Nanobody variants against a barstar domain protein

How does a binder grip a surface crowded with carboxylates, which are costly to pull out of water and repel any acid brought near them? That was the problem posed by this barstar (barnase inhibitor) domain-containing protein from Betaproteobacteria, where an acidic helical face lay beside a nonpolar strand. The structures were predictions, and every binding outcome was inferred from them without measurement.

Target sequence: MRTESPMKNAIHSFKTESTLTLDLKGVRSKKALMEALGTSLKLPKHYGQNWDAFADCVMDADWAKAAGYTVLVLDSAAAQKRFGEDWDTLTDILEEACDWWGERDKAFHVVMA

Starting nanobody: QLQLVESGGGLVQAGGSLRLSCTASGRTGAAGWFRQGPGKEREFVASITGYDGTTYYADSVKGRFTISRDNAKNTLYLQMNSLKSEDTAVYYCAKKNNYVNLDGTVRPGGYDVWGKGTRVTVSS

Predicted starting complex, target first:
Amino acid sequence: MRTESPMKNAIHSFKTESTLTLDLKGVRSKKALMEALGTSLKLPKHYGQNWDAFADCVMDADWAKAAGYTVLVLDSAAAQKRFGEDWDTLTDILEEACDWWGERDKAFHVVMA
Amino acid sequence: QLQLVESGGGLVQAGGSLRLSCTASGRTGAAGWFRQGPGKEREFVASITGYDGTTYYADSVKGRFTISRDNAKNTLYLQMNSLKSEDTAVYYCAKKNNYVNLDGTVRPGGYDVWGKGTRVTVSS
Repeated sequence: MRTESPMKNAIHSFKTESTLTLDLKGVRSKKALMEALGTSLKLPKHYGQNWDAFADCVMDADWAKAAGYTVLVLDSAAAQKRFGEDWDTLTDILEEACDWWGERDKAFHVVMA
Repeated sequence: QLQLVESGGGLVQAGGSLRLSCTASGRTGAAGWFRQGPGKEREFVASITGYDGTTYYADSVKGRFTISRDNAKNTLYLQMNSLKSEDTAVYYCAKKNNYVNLDGTVRPGGYDVWGKGTRVTVSS
């Protein structure tokens, strides 16, 4: 049975080739959020700027060419309050991507800051 | 902060059916059901993903159990059909956490919020 780690003051390392930063400070509309996702996560030009398109892109082998990924989400507490249901959808997709890539032996870590 | 409360457990005869509910104080997202039988380790039963709602089942329950979610009610369900004595256990719902929070807590992948459980007894 897996358990939550209680340790706070520790060195943590992530073995990943690519770190992508999603900085949500100042991102205040759904349109701006969709644009920030495309730019920050380097989504392909055909990304349709909707949740299904985002999910498809981040769980696509043609996008995920690096051996592993760390996605750093900045201003996450404020973004959660600002976006409500859209924040819930974003985090659902990121959590699903973690599972999807984990099953395919590719590191995919999401860090909320 | 998220709280999970299981209900619907009880005594049922073999071959019968039972529906478990897990009411959450907020969104569940990716979540699942586990069980612990007498003298056994806690084991995975079923899970559902947060966005697409993809479901996964342990081989021992596949075809007999169905996990589902009602997002409007923040409730996760486990429909258990064709129950066997081997299904006797305490059933737990749990919330999956796949990200790390840098506020001084680190949450490794897996299930990090658990309910207290609901007992299911299948009599022969």

Residues were numbered sequentially along each chain, without an antibody scheme. In the starting model, binder Arg27, Lys95 and Lys96 paired with target acids, binder Tyr51 lay against the helices, and binder Tyr99, Val100 and Leu102 followed the strand. Each mutant was made from, and compared with, the running best, initially this design.

Mutant 1. Changing binder glycine 50 to leucine was predicted to weaken binding greatly. The glycine had only grazed target Asp92 and Glu96. The mutant could not be placed reliably, but a bulky side chain may have lacked room there.

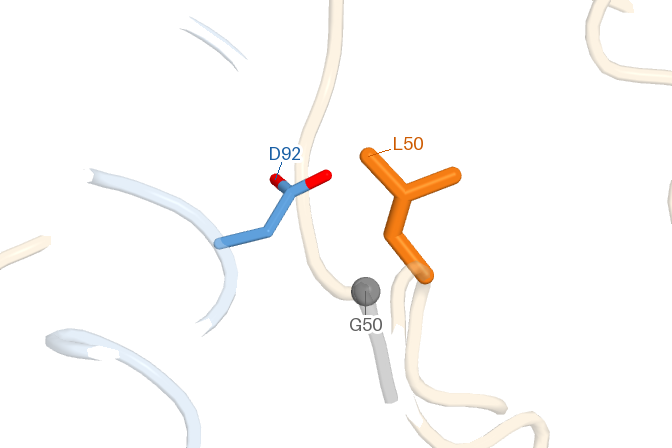
Glycine 50 to leucine, overlaid on the earlier pose near target Asp92, with the old side chain gray, the new one orange and target residues blue. Dashes in these pictures mark polar contacts in a single prediction; only those that persist from model to model count as bonds in the text.

Mutant 2. Binder tyrosine 99 to glycine gave a large predicted loss. The ring had rested against target Glu95, Val110 and Met112, spanning helix and strand. No dependable pose emerged, though removing the side chain presumably left that patch uncovered.

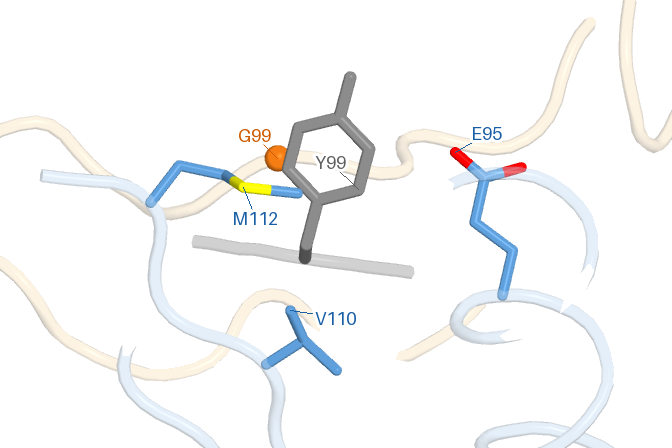
Tyrosine 99 to glycine on the earlier pose, with target Glu95, Val110 and Met112.

Mutant 3. Binder asparagine 98 to arginine, with tyrosine 99 to valine, was computed to be unfavorable. Asn98 had hydrogen-bonded to target Asp99 and the Glu95 backbone. Those bonds and the ring's packing may both have suffered, but the pose was uncertain and neither mutation could be singled out.

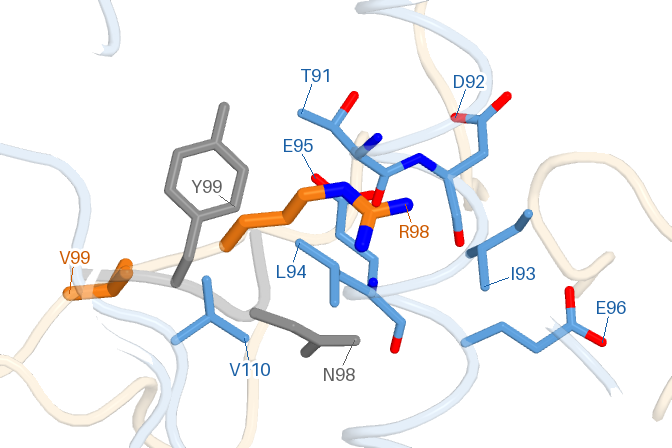
Asparagine 98 to arginine and tyrosine 99 to valine on the earlier pose, near target Thr91 through Glu96 and Val110.

Mutant 4. With binder arginine 27 to leucine, the modelled interface deteriorated sharply. Arginine had formed salt bridges with target Asp88 and Asp92. The new geometry was unresolved, but a hydrocarbon would probably leave those acids uncompensated.

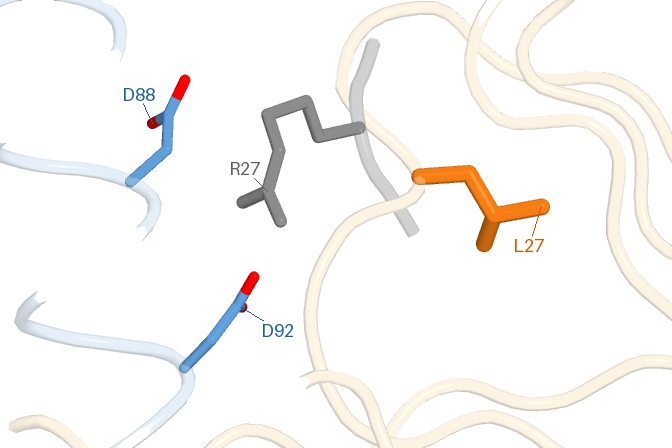
Arginine 27 to leucine on the earlier pose, beside target Asp88 and Asp92.

Mutant 5. Binder arginine 27 to asparagine was predicted to impair binding. A short, neutral amide could not reproduce the salt bridges to target Asp88 and Asp92. Although no trustworthy pose resulted, this suggested that polarity was no substitute for charge and reach.

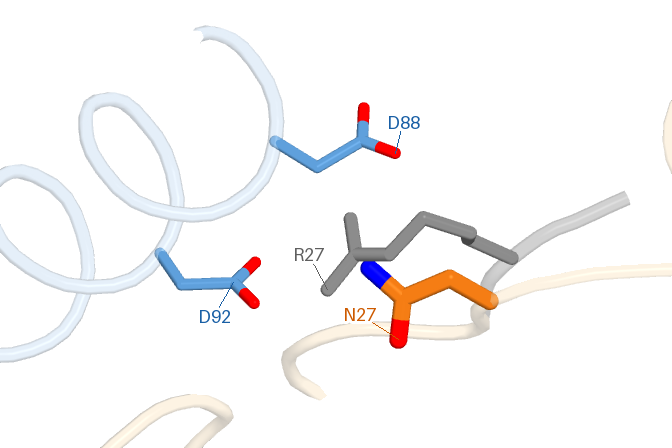
Arginine 27 to asparagine, with target Asp88 and Asp92.

Mutant 6. Binder lysine 95 to histidine brought a predicted loss. Lysine had made a salt bridge with target Glu95. Histidine, shorter and mostly uncharged, probably could not maintain it, although its placement remained doubtful.

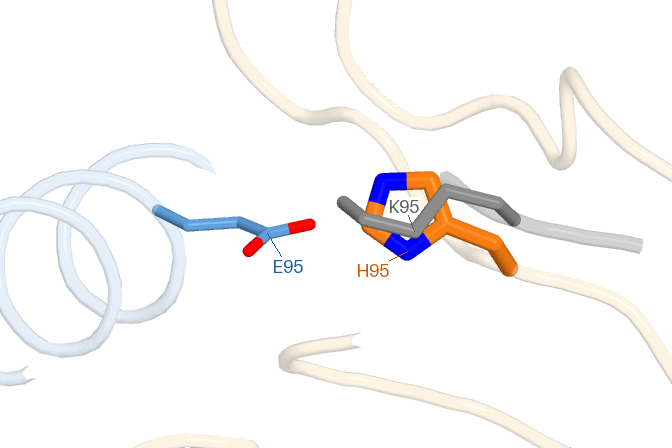
Lysine 95 to histidine, beside target Glu95.

Mutant 7. Binder glycine 29 to aspartate was computed to be highly unfavorable. Glycine had sat at the edge of target Asp92. With no reliable pose the cause stayed open: added bulk or lost backbone freedom, perhaps compounded by charge repulsion.

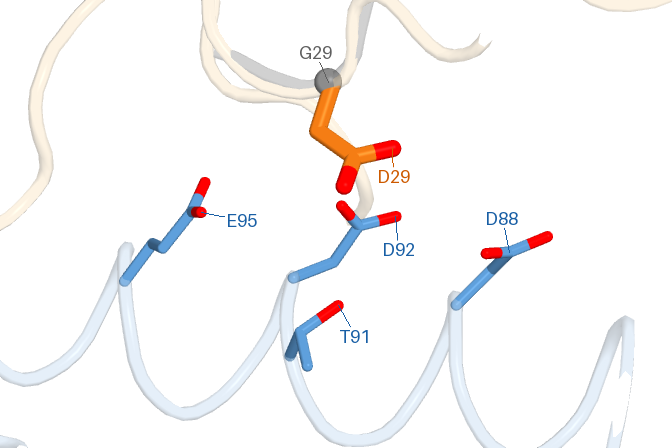
Glycine 29 to aspartate on the earlier pose, near target Asp88, Thr91, Asp92 and Glu95.

Mutant 8. Binder glycine 109 to lysine was predicted to weaken binding severely. This glycine had no persistent contact with the target and the mutant had no clear pose, so contacts offered no explanation. The loop's shape may have depended on glycine.

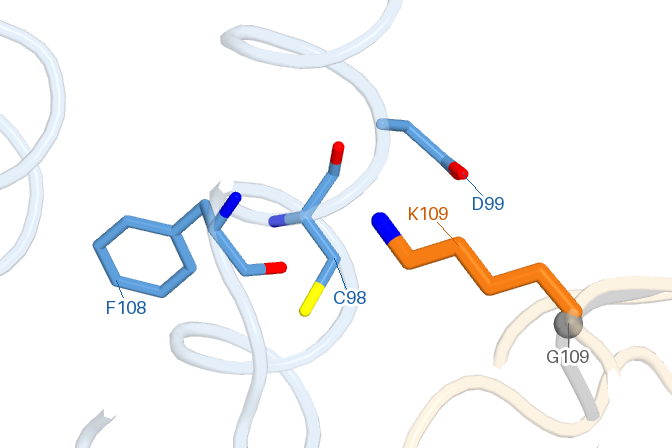
Glycine 109 to lysine on the earlier pose, with target Cys98, Asp99 and Phe108.

Mutant 9. On changing binder glycine 104 to isoleucine, the modelled interface deteriorated. Glycine had merely brushed target Met7, which explained little, and the new pose was uncertain. A branched side chain might have strained the loop.

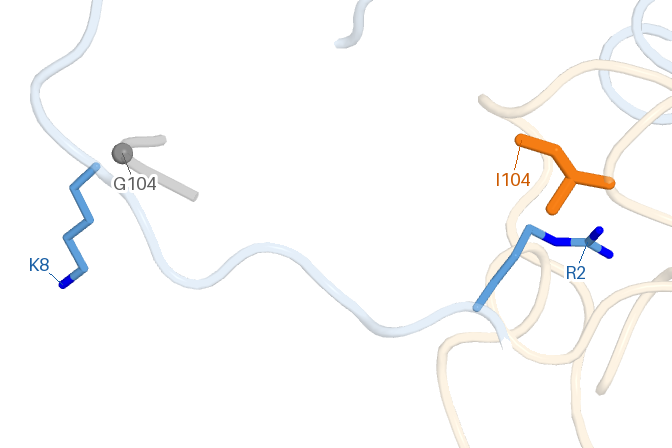
Glycine 104 to isoleucine on the earlier pose, near target Arg2 and Lys8.

Mutant 10. Binder valine 106 to lysine left predicted binding essentially unchanged. A glancing contact with target Met7 gave way to a hydrogen bond from the lysine's backbone to target Glu4, while binder Arg107 gained contact with target Ser5. These additions apparently counted for little, and the starting design remained the running best.

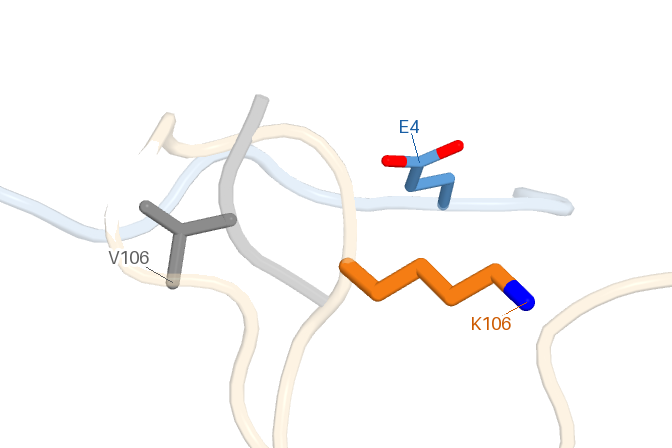
Valine 106 to lysine near target Glu4, with the old binder overlaid on the new pose.

Mutant 11. Binder tyrosine 51 to methionine, with asparagine 98 to tyrosine, produced a large predicted loss. Tyr51 had nestled among target Trp51, Ala55, Thr89, Asp92 and Ile93 while hydrogen-bonding to target Asp52. Methionine offered neither ring nor hydroxyl, but the amide that bonded target Asp99 was also gone. The pose was unresolved, and either mutation could have been responsible.

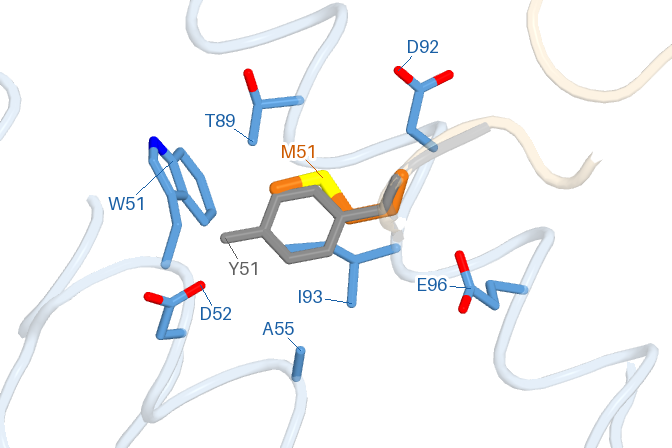
Tyrosine 51 to methionine on the earlier pose, among target Trp51, Asp52, Ala55 and Ile93.

Mutant 12. Binder glycine 50 to asparagine was predicted to impair binding greatly. Again the mutant could not be positioned with confidence. Since polar and nonpolar replacements had fared alike, limited space near target Asp92 and Glu96, or backbone geometry, seemed the likely constraint.

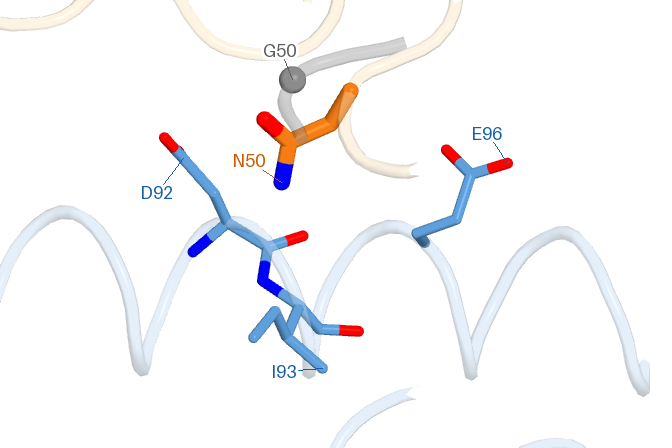
Glycine 50 to asparagine, with target Asp92, Ile93 and Glu96.

Mutant 13. Binder threonine 49 to histidine, with leucine 102 to tyrosine, was computed to be strongly unfavorable. Thr49 had hydrogen-bonded to target Glu96, while Leu102 had lain against target Val111 and Ala113 and paired backbones with Met112. Either larger side chain might have disturbed the fit, but no dependable pose showed how.

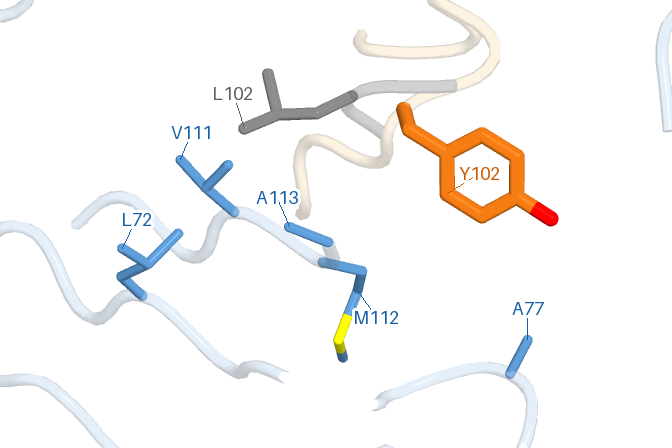
Leucine 102 to tyrosine, near target Leu72, Ala77 and Val111 through Ala113.

Mutant 14. Binder tyrosine 99 to phenylalanine was predicted to strengthen binding greatly. The ring kept its contacts with target Glu95, Val110 and Met112 and added Thr91 and Leu94. Without its hydroxyl, it probably settled better into this largely nonpolar patch. As the pose shifted, binder Asn98 gained a backbone hydrogen bond to target Glu95, and binder Val100 left target Phe14. This became the running best.

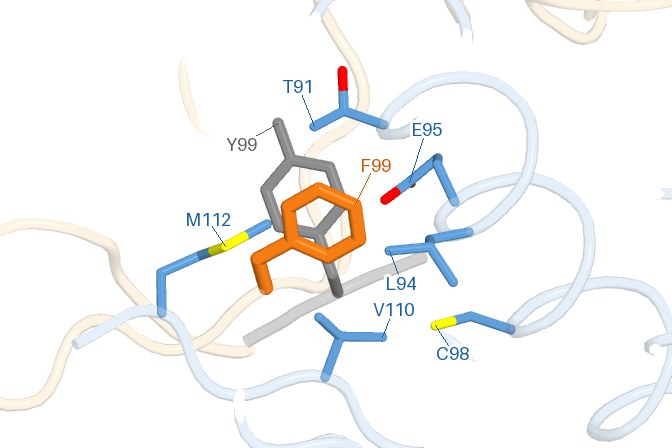
Tyrosine 99 to phenylalanine, among target Thr91, Leu94, Glu95, Val110 and Met112.

Mutant 15. With binder lysine 96 to histidine and asparagine 98 to proline, the modelled interface deteriorated severely. Position 96 lost steady target contact, including its salt bridge to Asp99. Position 98 traded hydrogen bonds with target Glu95 and Asp99 for contact with Ala53. The pose moved, and binder Leu102 parted from target Ala113. Together, the mutations probably loosened the hold on the helix.

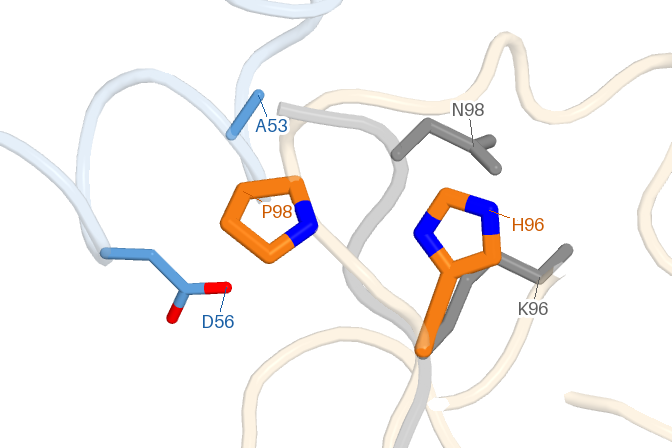
Lysine 96 to histidine and asparagine 98 to proline near target Ala53 and Asp56, with the old binder on the new pose.

Mutant 16. Binder glycine 29 to asparagine gave a large predicted loss. Asparagine packed against and hydrogen-bonded to target Asp92, which glycine had scarcely reached, so the contacts did not explain the result. With aspartate also unfavorable, glycine's size or flexibility seemed to matter more than charge.

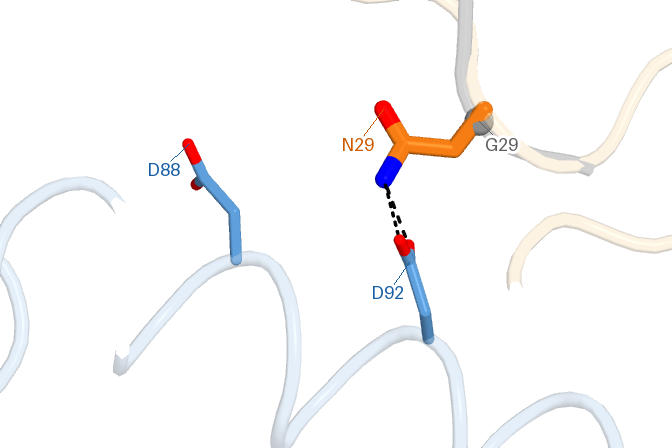
Glycine 29 to asparagine, beside target Asp88 and Asp92.

Mutant 17. Binder aspartate 52 to histidine was predicted to improve binding. Aspartate had held a negative charge close to target Glu96. In a shifted pose, histidine kept the packing and backbone hydrogen bond to Glu96 and added a side-chain bond. Replacing repulsion with a hydrogen-bond donor plausibly explained the gain, and His52 joined Phe99 in the running best.

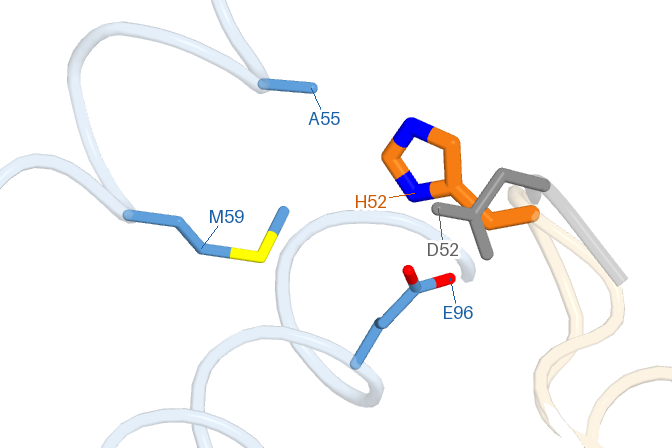
Aspartate 52 to histidine, with target Ala55, Met59 and Glu96.

Mutant 18. Returning binder phenylalanine 99 to tyrosine was computed to be unfavorable. The ring still met target Val110 and Met112 but lost Thr91, Leu94 and Glu95, supporting the idea that the hydroxyl hindered close packing. Phe99 stayed.

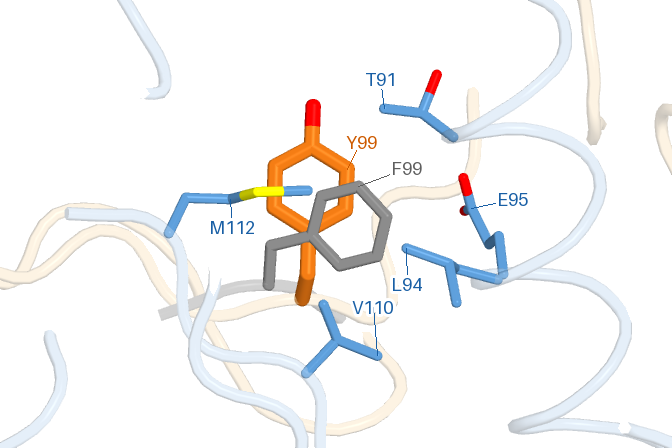
Phenylalanine 99 to tyrosine, among target Thr91, Leu94, Glu95, Val110 and Met112.

Mutant 19. Binder threonine 54 to isoleucine, with arginine 107 to tyrosine, brought a predicted gain. Threonine had only skimmed target Glu96, whereas isoleucine packed against both Glu96 and Trp100. Arg107 had by then only grazed target Met7, and tyrosine made no lasting contact. The new nonpolar packing was a plausible contributor, but neither mutation was tested alone. Both were carried forward.

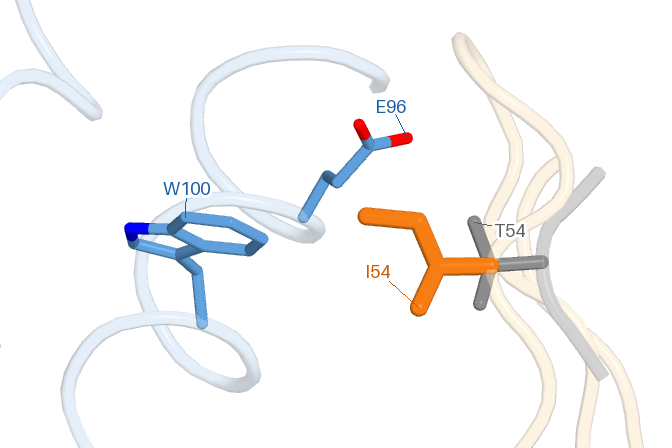
Threonine 54 to isoleucine, beside target Glu96 and Trp100.

The best design in the series thus carried His52, Ile54, Phe99 and Tyr107. Its interface was modelled confidently, and it was predicted to bind far better than the start.

Final nanobody: QLQLVESGGGLVQAGGSLRLSCTASGRTGAAGWFRQGPGKEREFVASITGYHGITYYADSVKGRFTISRDNAKNTLYLQMNSLKSEDTAVYYCAKKNNFVNLDGTVYPGGYDVWGKGTRVTVSS

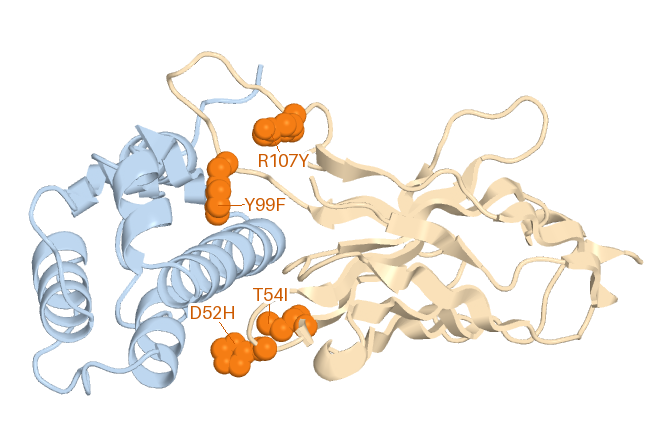
The final complex, with the target pale blue, the binder pale orange and side chains that differ from the start as orange spheres.

So what did this target want? Along the acidic helix, the predictions favored long cations and hydrogen-bond donors: binder Arg27 facing target Asp88 and Asp92, binder Lys96 facing target Asp99, binder Thr49 and His52 at target Glu96, and binder Asn98 at target Glu95. Lysine was also preferred to histidine at binder position 95, although its salt bridge was not among the final contacts.

For packing, they favored an aromatic ring without a hydroxyl at binder position 99, between helix and strand. The best model also held binder Tyr51 against the helices, binder Ile54 against target Trp100, and the aliphatic binder Val100 and Leu102 paired by their backbones with the strand, though none of these was tested in isolation.

The predictions argued against placing an acid beside target Glu96, removing the salt bridges to the helix, or adding side chains at binder glycines 29, 50, 104 and 109, even where a new hydrogen bond was on offer.